The target is a calcineurin-like phosphoesterase.

Target sequence: MKHLIIGDLHGKDVWDEVDISIYDKVVFVGDYVDHWTLPDRFIYQNLQKIIELKRENFEKVELLLGNHDIQYLHYPHYLCSGFRPNMQRSLSLLFGENRELFKVAYQRENHIISHAGITNKWYREFSNHRIIKGMYDENETVADLVNKVEKTVHRWLLHQAGSSRGGEGAGGITWADRKELIKDMLDGYHQIVGHTVIPKPEFVQETGKSSMFIDVLDTMTYFHKIEI

Starting binder: SKAEELYDYMMNEASPEDLIDLVKSFYPGEGGVSKDPELNDLLRKFKKGGDKVPKEDLKRAVRLLAEYAVEEGIEDYVYEFLE

Co-folded model of the target and the binder:
């Protein structure tokens, strides 16, 4: 299947140029909101248009959640740098009313797309947590598990900022730093992620695993194309 | 008060393990959740030390979280978390 992967937008509307008719899947990695200088109404309207795109193309478009989005969706939890108090009520309502459209991971075979990525250390701790063990189903994928947990109060395990990002321990699926992922990417999977701003796309590969970093829209217009 | 009622529920009905996880659930982000420096310091302490943090600190964190949850109107989150 032909996939197009769109990195962190932070209110940017460059995605509107995309002809989605030529792709089987279009995946947004999250961080739709929070920008230093873009007008609040522009950011809000851009998110509305992305939600409309998903509703009109429900099977093709996948909307993933970034750390900046979950602070509004699950307000008052998970606040991070860049939080906009003036937008909180409106964004919380917009995310909340459309919550069923969002998830934290998309997976096809051994390829996982998420906002920040999955490390071995984080996944071991997450999957061995006493509550998560009870939710495990051997017939479900890694993405199925994390998406199921995001629907529960135990979602806090997903949204941990690690020590590299001002928190403690290993960063979760919306928070892992690029350096954490490069050192410890989940064995057996090929990952595509945003979250860590870099000037150009970067691909890091080891035997049986890889990470593609695409949070580059601050410096260039780039959308990642991959056949999976 | 609502805060005292929530605190009593937490201390009487939840295991120490559940209370520690609840405390940690309020500090998954960058700098804590509250304007209260004492609460944020305790949240960081539990994130770092886990079940090795003194019982007095757990009791204090639970009390401050009960007050915070009532103030923010998120008591239902606490009840659901501990179920």
């Amino acid at each position: 299947m032909k996939h197009l992967i769109i990195g962190d937008l932070h209110g940017k509307d460059v995605w509107d140029e995309v002809d989605i008719s030529i792709y089987d899947k279009v995946v947004f990695v999250g961080d739709y909101v929070d920008h230093w200088t873009l007008p609040d109404r522009f950011i809000y309207q851009n998110l509305q248009k992305i939600i409309e795109l998903k509703r009109e193309n429900f099977e093709k478009v996948e909307l993933l959640l970034g750390n900046h989005d979950i602070q509004y969706l699950h307000y008052p939890h998970y606040l991070c740098s860049g939080f906009r108090p003036n937008m909180q009520r409106s964004l919380s309502l917009l995310f909340g009313e459309n919550r069923e459209l969002f998830k934290v991971a998309y997976q096809r075979e051994n390829h996982i797309i998420s906002h920040a990525g999955i490390t071995n250390k984080w996944y071991r701790e997450f999957s061995n947590h006493r509550i998560i063990k009870g939710m495990y189903d051997e017939n479900e994928t890694v993405a199925d598990l994390v998406n199921k947990v995001e629907k529960t109060v135990h979602r806090w395990l997903l949204h941990q900022a690690g020590s590299s990002r001002g928190g403690e321990g290993a960063g979760g699926i919306t928070w892992a730093d690029r350096k954490e992922l490069i050192k410890d990417m989940l064995d057996g999977y090929h990952q595509i992620v945003g979250h860590t701003v870099i000037p150009k796309p970067e691909f890091v590969q080891e035997t049986g695993k890889s990470s593609m970093f695409i949070d580059v829209l601050d410096t260039m217009t780039y959308f990642h194309k991959i056949e999976i | 008060s609502k805060a005292e009622e929530l605190y009593d529920y937490m201390m009487n009905e939840a295991s120490p393990e559940d209370l520690i996880d609840l405390v940690k659930s309020f500090y998954p982000g960058e700098g804590g959740v509250s304007k209260d420096p004492e609460l944020n310091d305790l949240l960081r302490k539990f994130k770092k030390g886990g079940d090795k943090v003194p019982k007095e600190d757990l009791k204090r964190a639970v009390r401050l979280l009960a007050e915070y949850a009532v103030e923010e109107g998120i008591e239902d989150y606490v009840y659901e978390f501990l179920e």

All structures here are modeled, and every effect on binding is an estimate that no experiment has tested.

## Step 1: I74V and Y77A

In binder helix 5, Ile74 rests against target Pro76, and Tyr77 against target His77 and Val153. The bottom line on I74V with Y77A is poorer predicted binding. Val74 still reaches the proline, but Ala77 holds neither partner, making the missing ring the likelier cause.

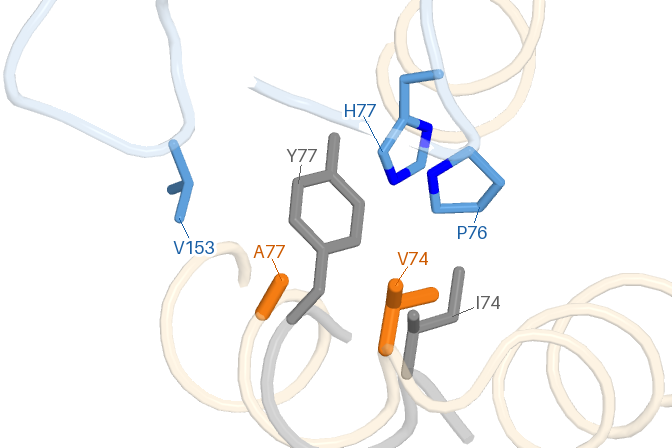
I74V and Y77A beside target Pro76, His77 and Val153, with old side chains gray, new ones orange and target residues blue. Only one of the repeated predictions is pictured each time, with dashes for its possible hydrogen bonds; some don't hold up in repeat predictions, and the text doesn't count them.

## Step 2: D21S and F26N

In helix 2, Asp21 hydrogen-bonds to target His129, forms a salt bridge with Arg130 and touches Trp156; Phe26 meets target His77. Set against the working design, the D21S/F26N variant is a far weaker predicted binder. No reliable pose emerges. Losing the charge, the ring or both could be responsible.

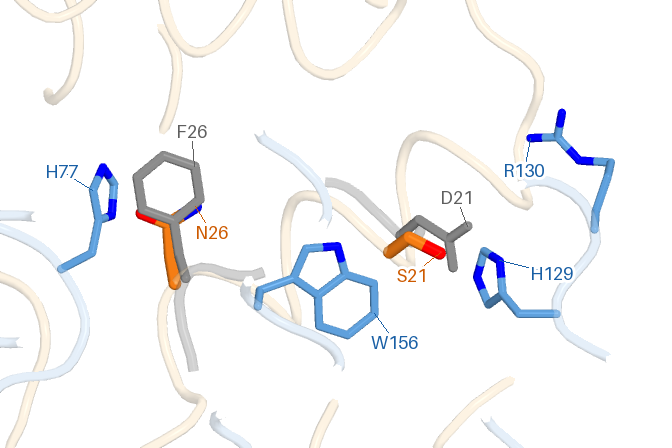
D21S and F26N near target His77, His129, Arg130 and Trp156.

## Step 3: Y77K and F81I

These swaps replace two helix 5 rings: Tyr77, on target His77 and Val153, and Phe81, on Val153 and Trp156. Together they are expected to impair binding severely. The model finds no convincing placement, perhaps because lysine and isoleucine cannot supply broad, flat packing surfaces.

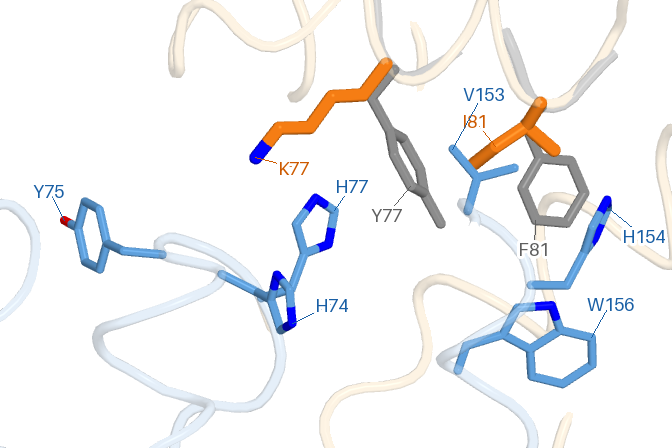
Y77K and F81I, laid onto the earlier pose, near target His77, Val153 and Trp156.

## Step 4: P28S, E30I and R63K

Pro28 in helix 2 and Arg63 in helix 4 have no steady target contact, while Glu30 grazes target Ser81. Introduced into the working design, the three swaps produce essentially no change in predicted binding, and are not kept. Ser28 meets target Tyr78, Ile30 meets Cys80 and Trp175, and Lys63 stays uninvolved. Added contacts need not bring a net gain.

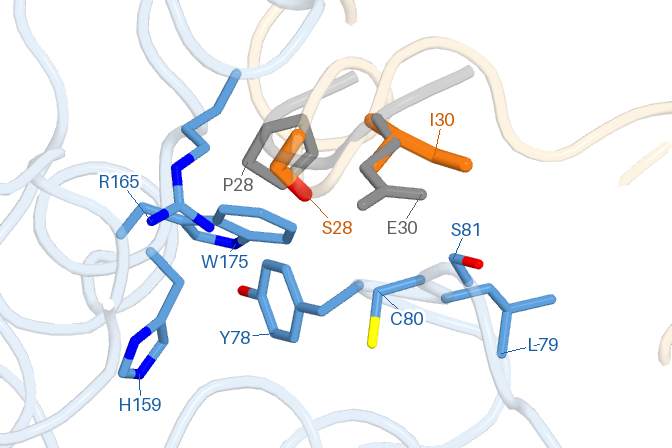
P28S and E30I near target Tyr78, Cys80 and Trp175.

## Step 5: S25A, P28Q and E72M

Ser25 lies against target Trp156; Pro28 and helix 4's Glu72 lack lasting contacts. The predicted result is improved binding, and all three swaps enter the working design. Ala25 stays on the tryptophan, Gln28 packs against target Tyr78 and hydrogen-bonds to the Leu79 backbone, and Met72 reaches Pro76. Binder Glu30 adds a backbone bond to target Gly166. Better coverage of the target's 76–79 loop may contribute, as may alanine's preference for helices.

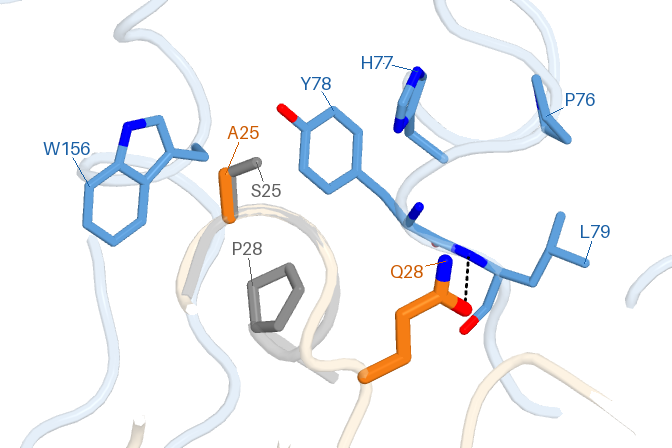
S25A and P28Q near target Tyr78, Leu79 and Trp156, with the old binder laid onto the new pose.

## Step 6: D18E, Q28F, E30R and Y77W

In helix 2, Asp18 pairs with target Arg130, Gln28 holds Tyr78 and Leu79, and Glu30 bonds to Gly166; binder Tyr77 spans target His77 and Val153. This variant is expected to bind far more weakly than the working design. The pose shifts, and Phe28 finds target Trp156 and Gln160. However, Glu18 loses the salt bridge, Arg30 only skims the target and Trp77 gives up Val153. These larger side chains may fit poorly together.

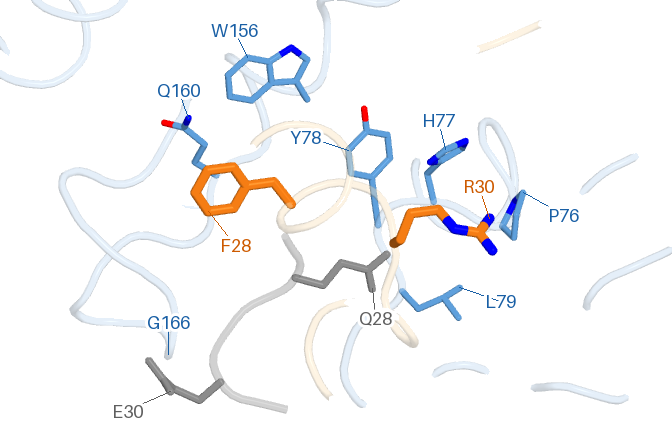
Q28F and E30R near target Pro76, Tyr78, Trp156 and Gln160.

## Step 7: Q28V and V33R

Gln28 contacts target Tyr78 and Leu79, while Val33, in the loop after helix 2, has no steady partner. The pair is predicted to improve binding and is carried forward. In a shifted pose, Val28 nestles among target Tyr78, Trp156 and Gln160, and Arg33 lies along Leu79 and hydrogen-bonds to the Pro76 backbone. Binder Gly29 and Glu30 gain hydrogen bonds to target Tyr78 and His77, respectively. Compact packing and a better-held target loop appear to outweigh the contacts lost, including that of binder Phe26.

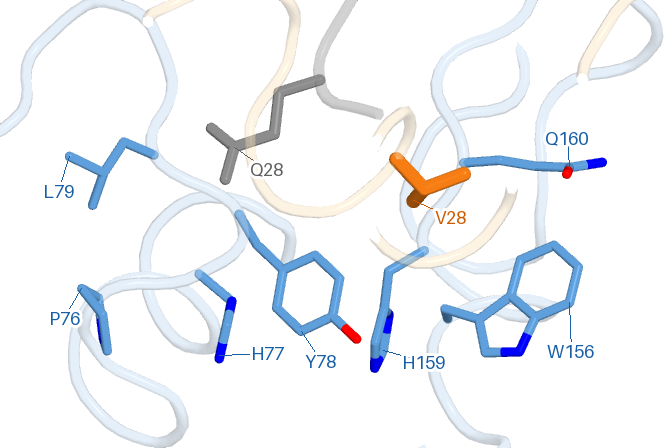
Q28V near target Tyr78, Trp156 and Gln160.

## Step 8: K48R and G49L

In helix 3, Lys48 touches target Glu168, and Gly49 has no regular contact. In the working design, these swaps produce a computed loss in binding. Neither new residue engages the target, and binder Tyr27 also leaves Glu168. Leucine in place of glycine may disturb the local backbone, though its effect is not isolated.

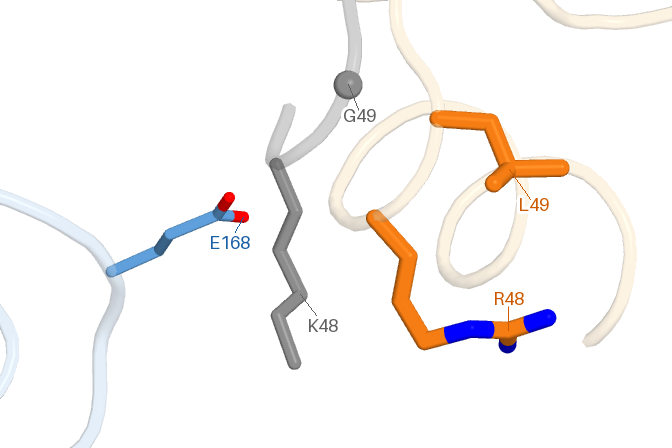
K48R and G49L near target Glu168.

## Step 9: Y27E and R44K

Tyr27 in helix 2 packs against target Glu168, with which Arg44 in helix 3 forms a salt bridge. The predicted outcome of Y27E with R44K is poorer binding. Both contacts vanish, and the binder shifts, losing hydrogen bonds to the 76–79 loop. An acid at position 27 plausibly repels Glu168.

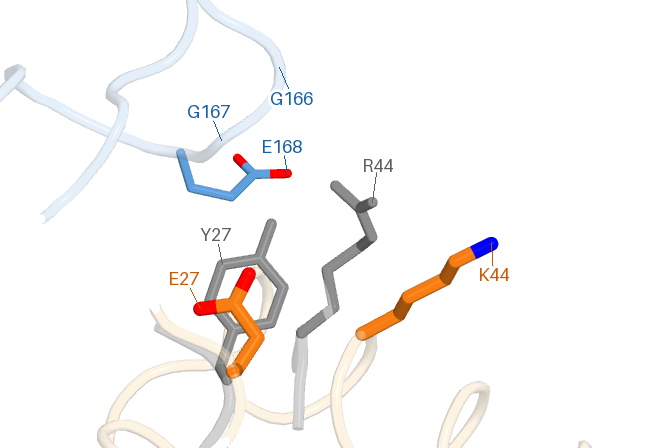
Y27E and R44K near target Gly167 and Glu168.

## Step 10: E17R, Y27L and R44K

Glu17 in helix 2 touches target Arg130 and bonds to it through the backbone; Tyr27 and Arg44 hold target Glu168. Compared with the working design, the variant is a much weaker binder in the model. Arg17 brings positive charge close to Arg130, while Leu27 and Lys44 both miss Glu168. Repulsion likely compounds the lost contacts.

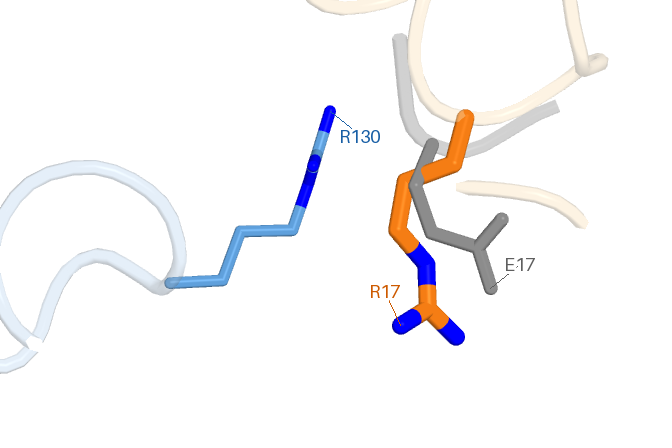
E17R beside target Arg130.

## Step 11: R44K, K47Y, K48R and I74V

Arg44, Lys47 and Lys48 of helix 3 all contact target Glu168, and Lys47 also hydrogen-bonds to Gln160. Ile74 sits on target Pro76. The four swaps are expected to improve binding, and they join the working design. Lys44 nearly lets go, but Arg48 takes over the salt bridge. Tyr47 keeps the Gln160 bond and packs against Glu168, Val74 retains Pro76, and binder Phe26 regains target His77.

R44K, K48R and I74V each appeared earlier in variants with weaker predicted binding, so context seems to matter. Here, Arg48 may compensate for the loss of Arg44.

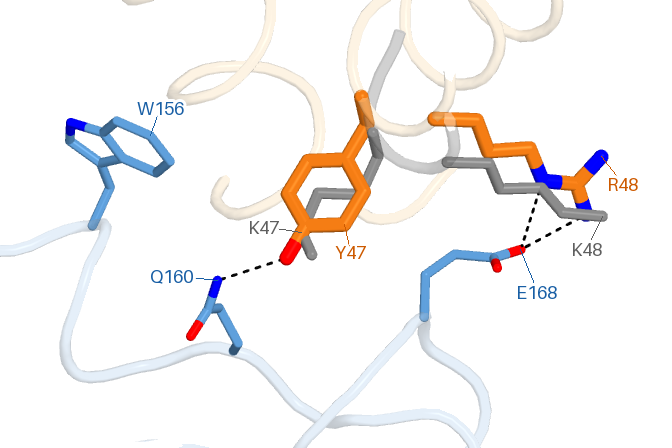
K47Y and K48R near target Trp156, Gln160 and Glu168.

## Step 12: E17Q and F81W

Glu17 leans on target Arg130, and Phe81 on Val153, His154 and Trp156. Placed in the working design, the two swaps produce a predicted loss in binding. Gln17 keeps its contact without the complementary charge, and Trp81 no longer meets Trp156. Either weaker attraction or an oversized ring could explain this.

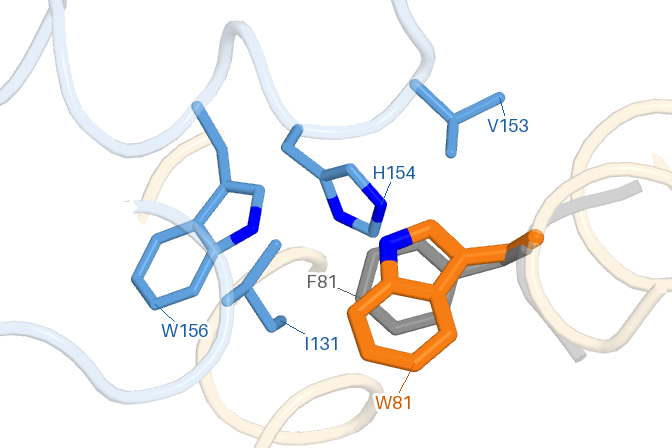
F81W near target Val153, His154 and Trp156.

## Step 13: D8N, L58M and E83Q

Asp8 in helix 1, Leu58 in helix 4 and the terminal Glu83 make no steady target contacts. The bottom line is that predicted binding is about the same, and the swaps are not retained. The new residues also stay clear of the target, consistent with conservative changes outside the interface mattering little.

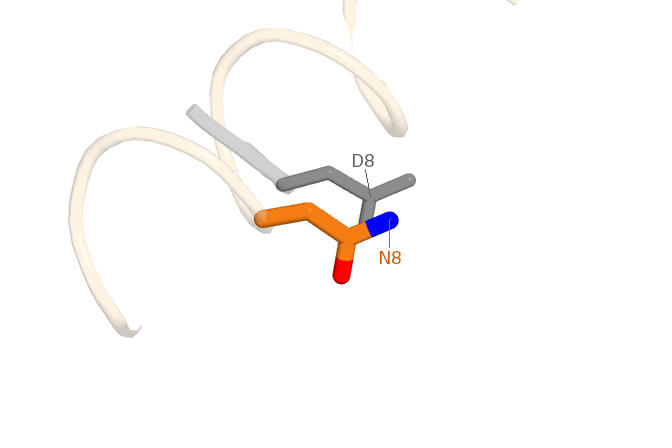
D8N, with no target residue close enough to be drawn.

## Step 14: D21Y and F26L

Asp21 bonds to target His129 and Arg130, while Phe26 rests on target His77. Relative to the working design, this variant is predicted to bind far more weakly. Tyr21 packs against His129, Ile131 and Trp156 and hydrogen-bonds to His154 and Trp156, but the salt bridge is gone, and Leu26 misses His77. As in step 2, acid and ring disappear together, and the new contacts apparently cannot replace them.

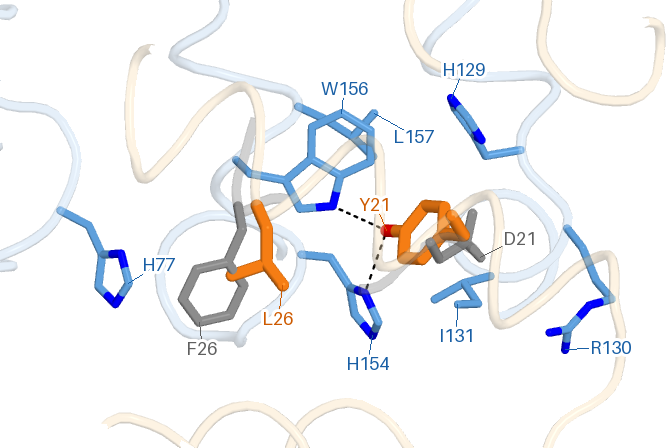
D21Y and F26L near target His77, His129, Arg130 and Trp156.

## Step 15: A25S, R33P and R48K

Ala25 touches target Trp156, Arg33 now packs against Leu79 and bonds to its backbone, and Arg48 pairs with Glu168. The swaps are predicted to impair binding. Ser25 stays in contact, but Pro33 only brushes target Pro76 and Lys48 scarcely reaches Glu168. Proline cannot donate a hydrogen bond, and losing both arginines likely loosens the hold on two target loops.

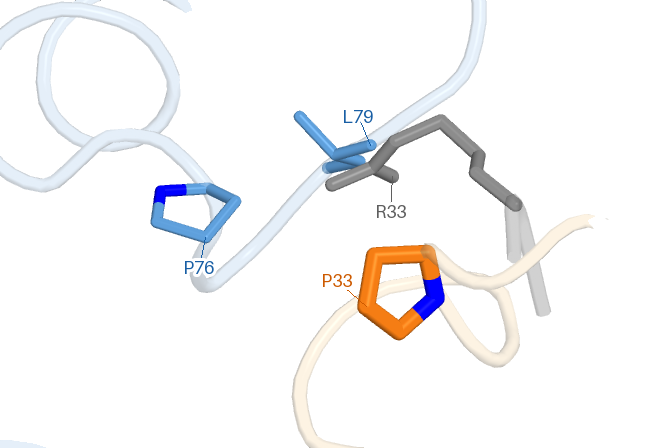
R33P near target Pro76 and Leu79, with the old binder laid onto the new pose.

## Step 16: A25V, Y27T and R33V

Ala25, Tyr27 and Arg33 contact target Trp156, Glu168 and Leu79, respectively. Brought into the working design, these swaps produce a large loss in modeled binding. Val25 still meets the tryptophan, but Thr27 and Val33 seem too short for their partners. Binder Gly29 also loses its backbone bond to target Tyr78.

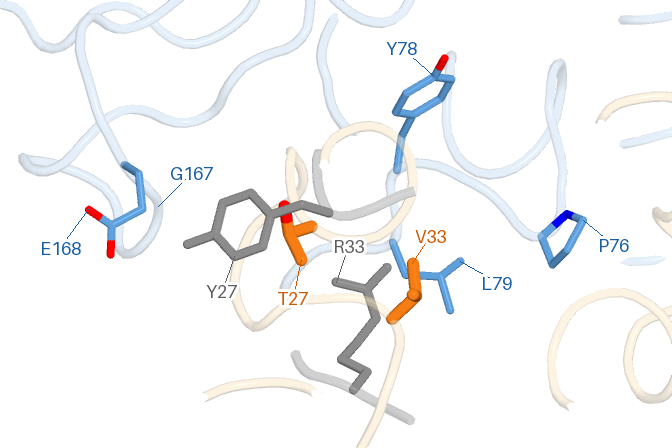
Y27T and R33V near target Leu79 and Glu168.

## Step 17: A25L, Y27G and E30M

Along helix 2, Ala25 meets target Trp156, Tyr27 meets Glu168, and Glu30 hydrogen-bonds to His77. The prediction for this trio is far poorer binding. Gly27 and Met30 lose their partners. Leu25 stays on Trp156 while binder Phe81 leaves it, which suggests crowding.

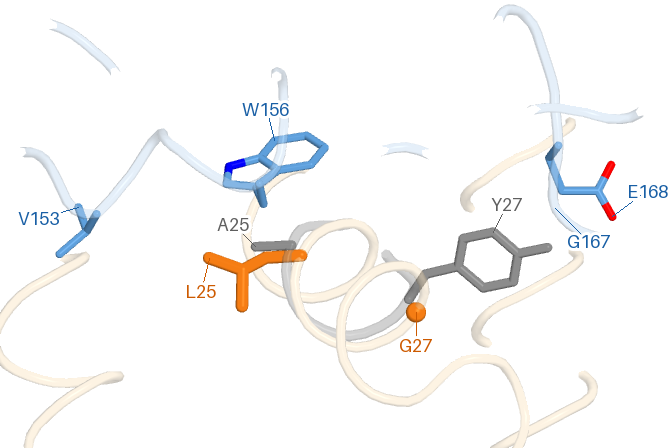
A25L and Y27G near target Trp156 and Glu168.

## What the predictions favor

The best design is that of step 11, with a confidently modeled interface and far better predicted binding than the start. It carries S25A, P28V, V33R, R44K, K47Y, K48R, E72M and I74V.

Final binder: SKAEELYDYMMNEASPEDLIDLVKAFYVGEGGRSKDPELNDLLKKFYRGGDKVPKEDLKRAVRLLAEYAVEMGVEDYVYEFLE

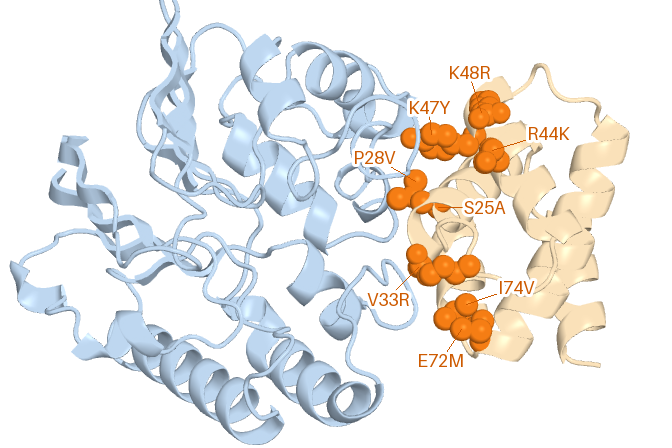
The final complex, with the target pale blue, the binder pale orange and side chains that differ from the start as orange spheres.

Because swaps came in groups, the preferences at single positions are inferences. The predictions favor acids at binder positions 17, 18 and 21, facing target Arg130 and neighboring His129. Around target Trp156, they favor compact Ala25 and Val28 alongside Phe81, with Tyr77 bridging target His77 and Val153.

The target's 76–79 loop suits a mix of packing, from binder Phe26 and Val74, and hydrogen bonds, from Gly29, Glu30 and Arg33. Target Glu168 is best met by Tyr27, Tyr47 and an arginine in helix 3, with Tyr47 also bonding to target Gln160.

The models argue against like charges beside target Arg130 or Glu168, against shortening binder Arg33, and against extra bulk at position 25. They also favor leaving the aromatic residues at 26, 27, 77 and 81 alone: every variant that replaced one had weaker predicted binding.